User: A lysine on one helix of my target, a BadF/BadG/BcrA/BcrD ATPase family protein from Bacillaceae, meets a glutamate and two tyrosines of a designed nanobody.

Target: MIAHAALLKGEDGILTISGTGSISVGINKDLQCACGGWGHILGDEGSGYWIALQAFIQMCREDDYGLPVSPLSKEILEKLHYYNIPEIKKFVYSASKGEIASFVPIVVDQASKGNELAQIILIKAGEHLAQTTLSVYKKCHFHDNIKVAAKGSILTNIPLVRDTFVKTIKKYKPDTTFILKDTSSTLGCYYLALKSMNKES

Starting nanobody: EVQLLESGGGLVQPGGSLRLSCAASGRTLSEAYMAWFRQAPGKERELVSEIYSGGFKNYADSVKGRFTISRDNSKNTLYLQMNSLKPEDTAVYYCNALGLEDSSAHTYWGQGTLVTVSS

Here is the predicted structure of the unmutated complex.
């Protein structure tokens, strides 16, 4: 609510946040809606946690199918100081959401080097965030000419995620105006981030 | 201020080839998301092919294997190589680009270039 008001200056619209977790919130006059925000077990599609988790899941598939260890998997193993893929299980099942999400920079770096699997993970993250935003559009009964604000490092700092997010929404809602601020100092954003993305209570 | 100008359309026989170009002006669009769309008479505009920042490319199923998207950053130009053309490819082809400006995302469209594949 506070982050929505700060970025949209109290106007109607949708705020989509992606950091460690993800959520979309809409205000249409007296109607307030949220989609996503179910946490890493039930949701968080397109979040930093989700992106990193897709990379770990792909590592498991490589091992199950007897495939060579990919460059993406090698970089993850090196960061963990592990020798082989089966070792990741003890990390993943004991790590916090934030520790898992800390692997996003490896996925981003691999995508920048042309790794197609990493690129697909990031594109799908953007699609998921857009679909969650479009769900708020429907749930809140928005008309044309709405504003969509984007917040969080995943959505604002990763071009593949951001561009996919925008173009996917524009496909169905071409009159959408986007606000892509760097708002790390916005007080409302800290409140929503503490509540939805990092559950360390 | 950003302008996209398509060229390379024309009349071609089935099985023929054309190369479309989209020259951008007013701003450098290297690393930008860019795409080709088309609109046949009486139909809605549809995505044909796209290229993301970092070079990832995607194609509609109907053109996969026949069309190739590419970009020359030094010329600020997007291309679509169209091979094995079919009458069903007849449409106005549009260039599309996504730009960022002052924390806002903007989309740009060209005026289109007509491709006719005569049976």
């Amino acid at each position: 609510m506070i982050a929505h008001a700060a970025l949209l200056k109290g106007e109607d619209g949708i705020l989509t946040i992606s950091g460690t977790g993800s959520i979309s919130v809409g205000i249409n006059k007296d109607l307030q809606c949220a989609c996503g925000g179910w946490g890493h077990i039930l949701g968080d599609e397109g979040s930093g946690y989700w992106i990193a988790l897709q990379a770990f899941i792909q590592m498991c598939r490589e091992d199950d199918y007897g495939l060579p260890v990919s460059p993406l998997s090698k970089e993850i193993l090196e960061k963990l100081h592990y020798y082989n893929i089966p070792e990741i299980k003890k990390f993943v099942y004991s790590a916090s959401k934030g520790e898992i999400a800390s692997f996003v920079p490896i996925v981003v770096d691999q995508a920048s080097k042309g790794n197609e699997l990493a690129q697909i993970i990031l594109i799908k993250a953007g699609e998921h965030l857009a679909q969650t935003t479009l769900s708020v559009y429907k749930k809140c009964h928005f008309h044309d000419n709405i504003k969509v604000a984007a917040k969080g490092s995943i959505l604002t700092n990763i071009p593949l995620v951001r561009d996919t997010f925008v173009k996917t929404i524009k496909k169905y809602k071409p009159d959408t105006t986007f606000i892509l601020k760097d708002t790390s100092s916005t007080l409302g954003c800290y409140y929503l981030a503490l509540k939805s993305m990092n559950k360390e209570s | 201020e950003v302008q996209l100008l398509e060229s390379g359309g024309g009349l071609v026989q089935p099985g023929g080839s054309l190369r479309l170009s989209c020259a951008a002006s007013g701003r450098t669009l290297s690393e930008a998301y860019m795409a080709w769309f088309r609109q046949a008479p009486g139909k809605e505009r549809e995505l044909v092919s796209e290229i993301y920042s970092g070079g990832f490319k995607n194609y509609a199923d109907s053109v996969k294997g026949r069309f190739t998207i590419s970009r020359d950053n030094s010329k600020n130009t997007l291309y679509l190589q169209m091979n094995s053309l079919k009458p069903e490819d007849t449409a106005v082809y549009y260039c599309n680009a996504l730009g960022l400006e002052d924390s806002s995302a903007h989309t740009y469209w060209g005026q289109g270039t007509l491709v006719t594949v005569s049976s």

How are replacements in the nanobody judged?

Expert: Every structure and outcome here is computed by a predictive model, with nothing measured in a lab. Each variant is compared with the baseline, the best design so far. Numbering is sequential along each chain, with no antibody scheme, so your lysine is Lys167.

User: The nanobody's Tyr33, in CDR1, rests against target Asp163 and Lys167. Does Y33M leave binding intact?

Expert: No, it severely impairs predicted binding. The model finds no reliable pose, and methionine may be a poor substitute for the flat ring.

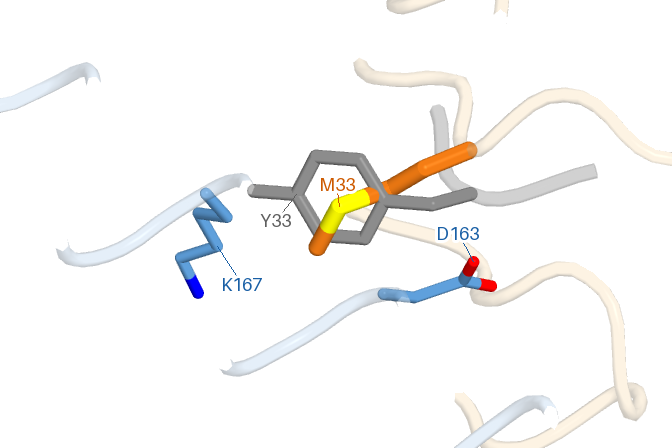
Y33M beside target Asp163 and Lys167, with the old side chain gray, the new one orange and target residues blue. Throughout, dashed lines are the polar contacts of just the one model drawn; some don't hold up in repeat predictions, and the text doesn't count them.

User: Ser103 in CDR3 makes a backbone-to-backbone hydrogen bond with target Leu180 and touches Lys181. With S103R, does the nanobody become less sticky?

Expert: Yes, it is predicted to be far less sticky, with no trustworthy placement. Arginine's bulk or positive charge may be unwelcome beside Lys181.

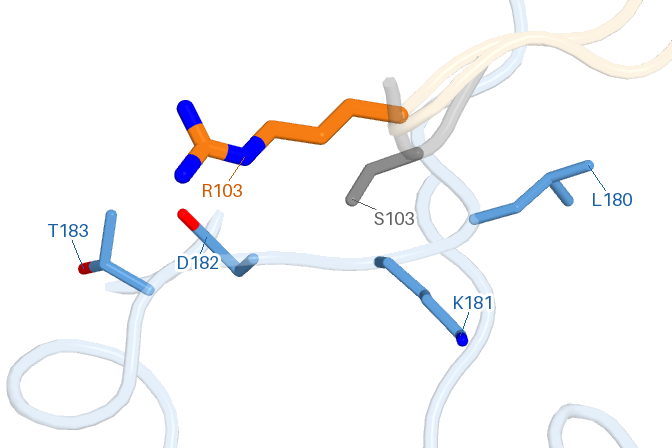
S103R with target Leu180, Lys181, Asp182 and Thr183.

User: Phe56 in CDR2 lies against target Glu116, Gln119, Ile120 and Ile123. Which binds more tightly, F56H or the baseline?

Expert: The baseline does, in the prediction. Histidine hydrogen-bonds to Glu116 and keeps the other contacts, but its polar ring probably suits the isoleucines less well.

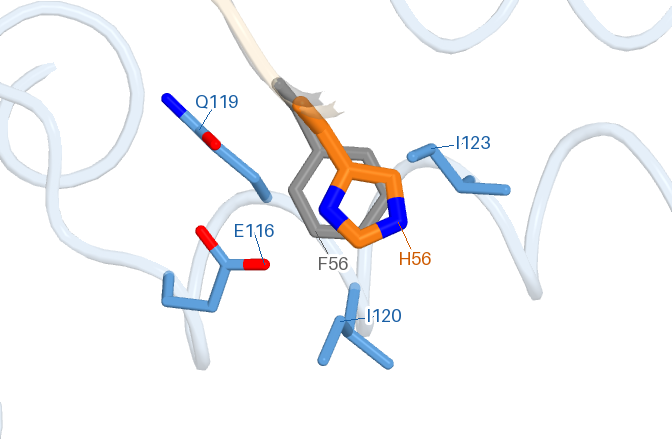
F56H with target Glu116, Gln119, Ile120 and Ile123.

User: Back at nanobody Tyr33, against target Asp163 and Lys167, does Y33E preserve binding?

Expert: No, predicted binding falls sharply, and no dependable pose emerges. Glutamate could in principle pair with Lys167, but it removes the ring and may repel Asp163.

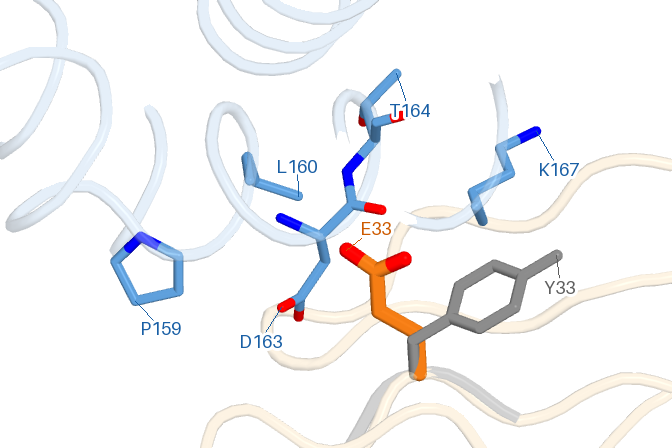
Y33E laid onto the earlier design's pose, with target Pro159, Leu160, Asp163, Thr164 and Lys167.

User: Does Y33R, putting the opposite charge in that spot, make the nanobody less sticky?

Expert: Yes, much less by prediction, again without a credible pose. Since methionine and both charges fail, the site probably favors tyrosine's ring over a flexible chain.

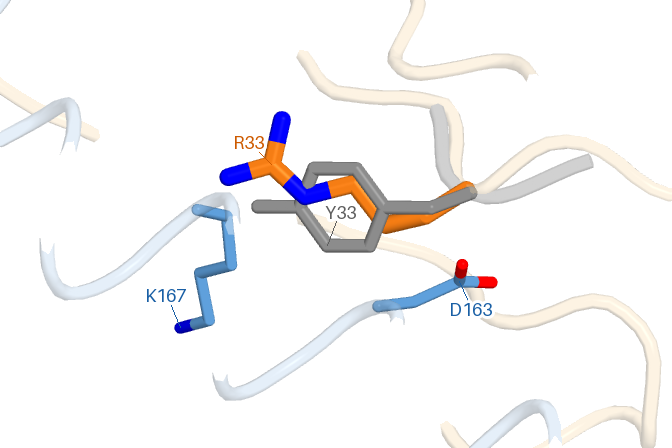
Y33R laid onto the earlier design's pose, with target Asp163 and Lys167.

User: Gly54 in CDR2 only grazes target Gln119. Compare G54F with the baseline: which binds more tightly?

Expert: The G54F variant is predicted to, and it becomes the baseline. Its ring reaches target Ala111, Ser112 and Leu160, while its backbone hydrogen-bonds to Gln119. It likely buries a largely nonpolar patch that glycine leaves open.

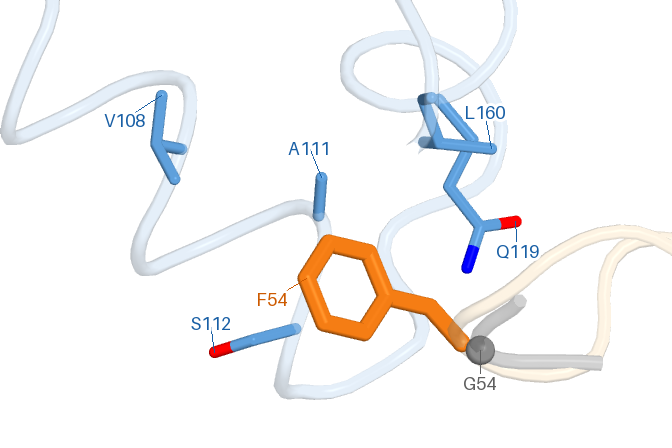
G54F with target Val108, Ala111, Ser112, Gln119 and Leu160.

User: Leu98 in CDR3 contacts target Asp163 and Val166. Does binding survive L98Y?

Expert: No, computed binding is much worse, and the nanobody's placement becomes uncertain. Tyrosine may be too large for the space against this helix.

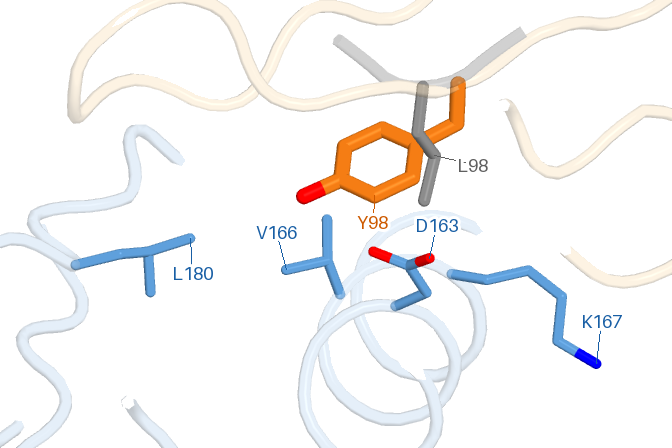
L98Y with target Asp163, Val166, Lys167 and Leu180.

User: Tyr52 in CDR2 touches target Ile123, Leu160 and Lys167, and hydrogen-bonds to that lysine. Is the Y52L variant less sticky?

Expert: Yes, far less in the model. Leucine keeps Ile123 and Leu160 but loses Lys167, which likely explains the drop. Nanobody Ser53 gains contacts with target Pro159 and Leu160 and a hydrogen bond to Asp163, without making up the loss.

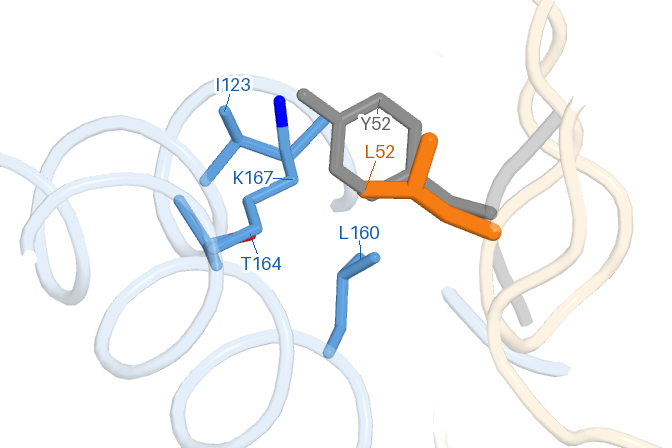
Y52L with target Ile123, Leu160, Thr164 and Lys167.

User: Y52W puts a larger ring among those same neighbors. Which holds more tightly, variant or baseline?

Expert: The baseline, by a wide predicted margin. The variant has no convincing pose, perhaps because tryptophan's double ring does not fit.

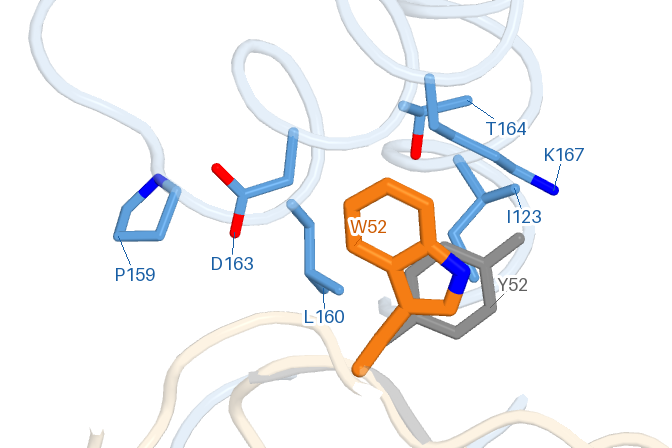
Y52W laid onto the earlier design's pose, with target Ile123, Pro159, Leu160, Asp163, Thr164 and Lys167.

User: Y52F removes only the hydroxyl from that tyrosine. Does it leave binding intact?

Expert: Yes, predicted binding is essentially untouched. Phenylalanine loses the hydrogen bond but still meets target Ile123, Leu160 and Lys167. Alongside the leucine and tryptophan results, this suggests that a ring of this size matters more than the bond. The baseline keeps Tyr52.

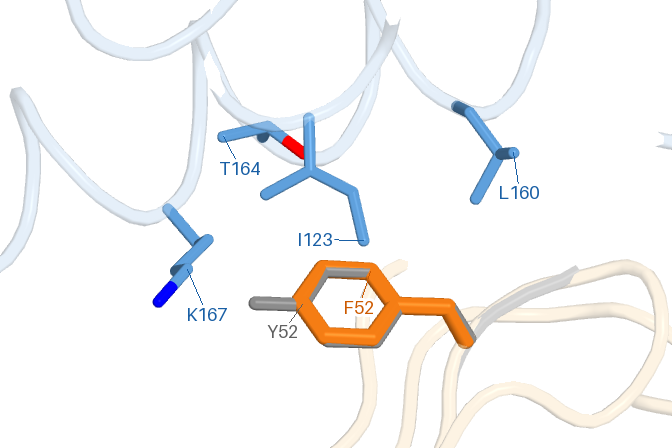
Y52F with target Ile123, Leu160, Thr164 and Lys167.

User: L98E puts a charge where the nanobody's leucine meets target Asp163 and Val166. Does stickiness drop?

Expert: Yes, it is expected to drop steeply, and no reliable complex appears. Glutamate probably suits neither the acidic Asp163 nor the nonpolar Val166. With tyrosine also failing, a medium-sized hydrophobic residue seems preferred.

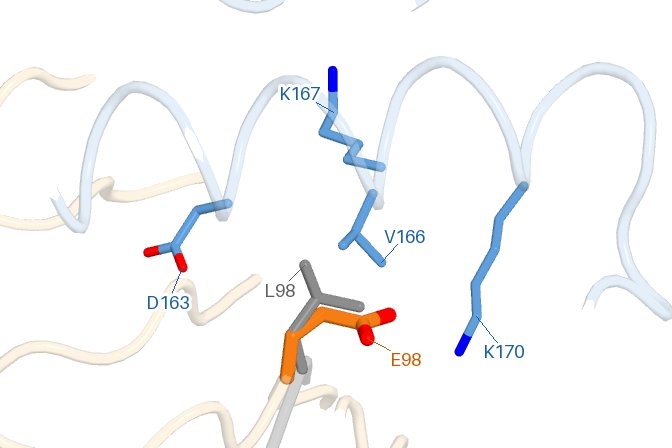
L98E with target Asp163, Val166, Lys167 and Lys170.

User: Glu50 in CDR2 forms a salt bridge with target Lys167. Between E50P and the baseline, which binds more tightly?

Expert: The baseline is predicted to, by far. The variant cannot be placed with confidence. Proline removes the charge and may also distort the nanobody's strand, so the salt bridge's own worth remains unclear.

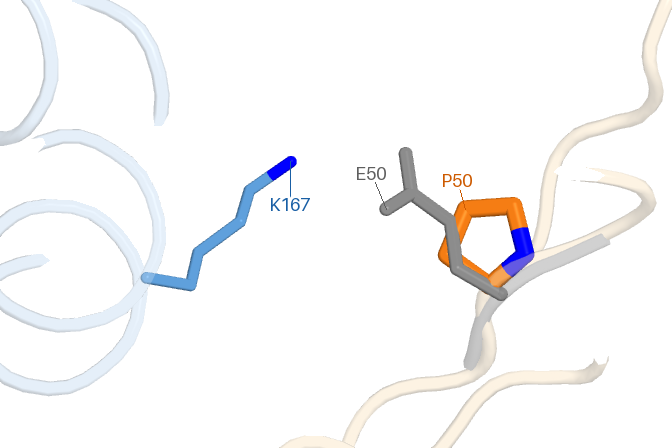
E50P laid onto the earlier design's pose, with target Lys167.

User: Ser104 in CDR3 hydrogen-bonds to the backbone of target Phe178. Does S104W leave binding intact?

Expert: No, it impairs modelled binding. Tryptophan lies against target Thr177, Phe178 and Ile179, and nanobody Leu100 gains contact with target Leu180. The hydrogen bond disappears, however, and the added packing apparently does not repay it.

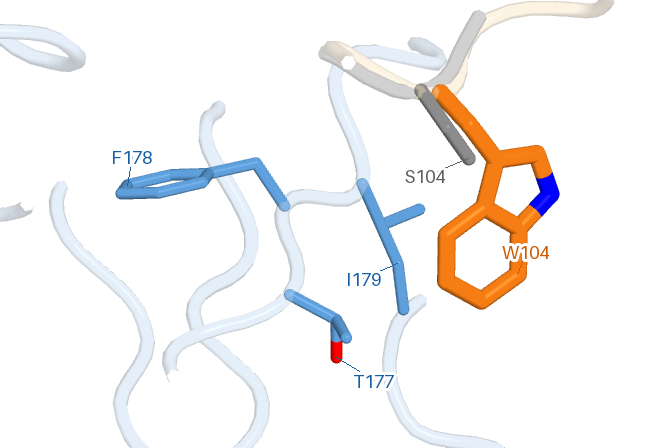
S104W with target Thr177, Phe178 and Ile179.

User: Ala105 in CDR3 sits against target Val166, Phe178 and Leu180. With A105W, does the nanobody become less sticky?

Expert: Yes, much less, according to the prediction. Tryptophan touches target Arg162, Val166 and Phe178, with a backbone hydrogen bond to Phe178. It loses Leu180, and nanobody Leu100 loses target Arg162, suggesting that the bulk pushes the loop out of a snug fit.

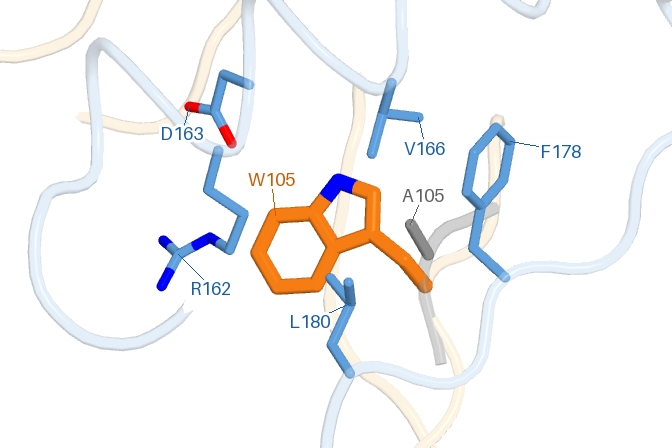
A105W with target Arg162, Asp163, Val166, Phe178 and Leu180.

User: Ser53 in CDR2 just brushes target Pro159 and Leu160. Compare S53P with the baseline: which binds more tightly?

Expert: The S53P variant does in the model, so it joins G54F in the baseline. Proline settles against target Pro159, Leu160 and Asp163, and the backbone of nanobody Tyr33 gains a hydrogen bond to Asp163. The proline ring may both fill a gap and steady the loop.

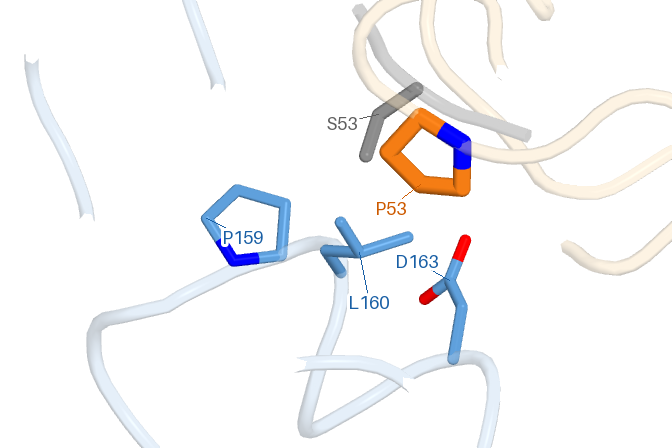
S53P with target Pro159, Leu160 and Asp163.

User: Nanobody Ser103 still pairs with the backbone of target Leu180 and touches Lys181. Does S103G preserve binding?

Expert: Yes, and it improves predicted binding, so it is carried forward. Glycine makes backbone hydrogen bonds with both Leu180 and Lys181. Its small size and flexibility probably let the chains pair more closely, which also fits arginine's poor result.

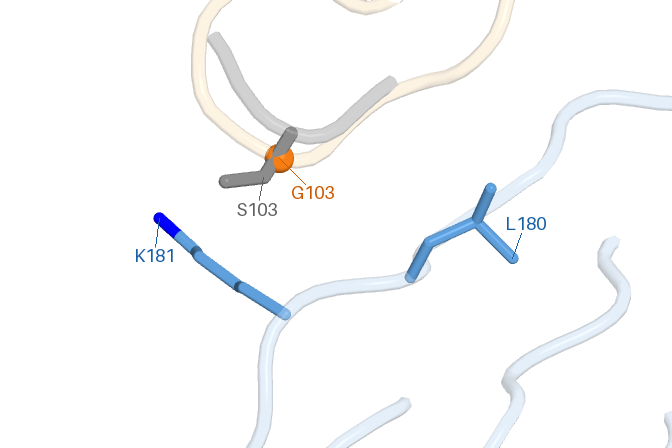
S103G with target Leu180 and Lys181.

User: Glu31 in CDR1 has only marginal contact with target Asp163. Does E31N make the nanobody less sticky?

Expert: No, it is predicted to be about equally sticky, and the baseline keeps Glu31. Asparagine skims target Pro159 and Asp163, while nanobody Leu98 gains contact with target Lys167. Position 31 seems too peripheral for this replacement to matter.

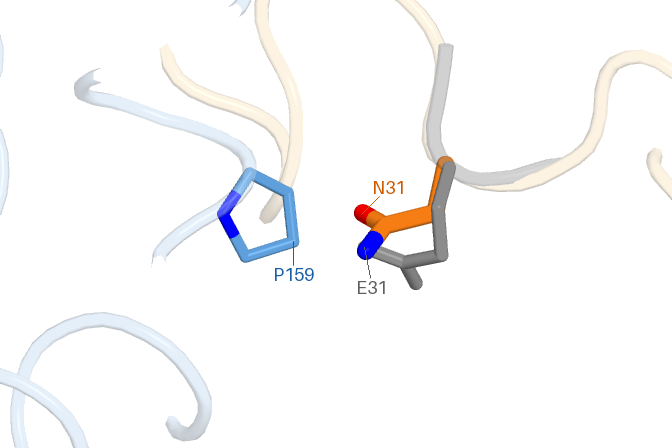
E31N with target Pro159.

User: Which design comes out best overall?

Expert: The one carrying S53P, G54F and S103G. Its predicted binding is far better than the starting nanobody's, and its interface is modelled with confidence.

Its sequence: EVQLLESGGGLVQPGGSLRLSCAASGRTLSEAYMAWFRQAPGKERELVSEIYPFGFKNYADSVKGRFTISRDNSKNTLYLQMNSLKPEDTAVYYCNALGLEDGSAHTYWGQGTLVTVSS

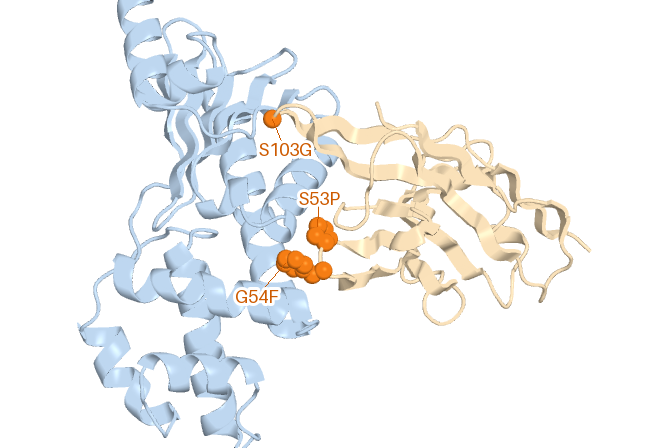
The whole final complex, with the target pale blue, the nanobody pale orange and the side chains that differ from the start as orange spheres.

User: What does this target want from a binder?

Expert: Over the target's helices, the predictions favor well-fitted rings and nonpolar side chains. Around target Lys167, they favor a binder with tyrosine at 33, tyrosine or phenylalanine at 52, and probably the salt-bridging Glu50. Binder Pro53 fits against target Pro159 and Leu160. Binder Phe54 covers target Val108, Ala111, Ser112 and Leu160, binder Phe56 covers target Ile120 and Ile123, and binder Leu98 rests on target Val166.

Along the target's strand and loop from Phe178 to Lys181, they favor small CDR3 residues: Gly103 for backbone pairing, Ser104 for its hydrogen bond and Ala105 for close packing.

They argue against bulky side chains at binder positions 103 to 105, flexible or charged ones at 33, leucine or tryptophan at 52, histidine at 56, tyrosine or glutamate at 98, and proline at 50. Added bulk appears to help where the binder scarcely reaches the target, as at 53 and 54, and to hurt where the fit is already close.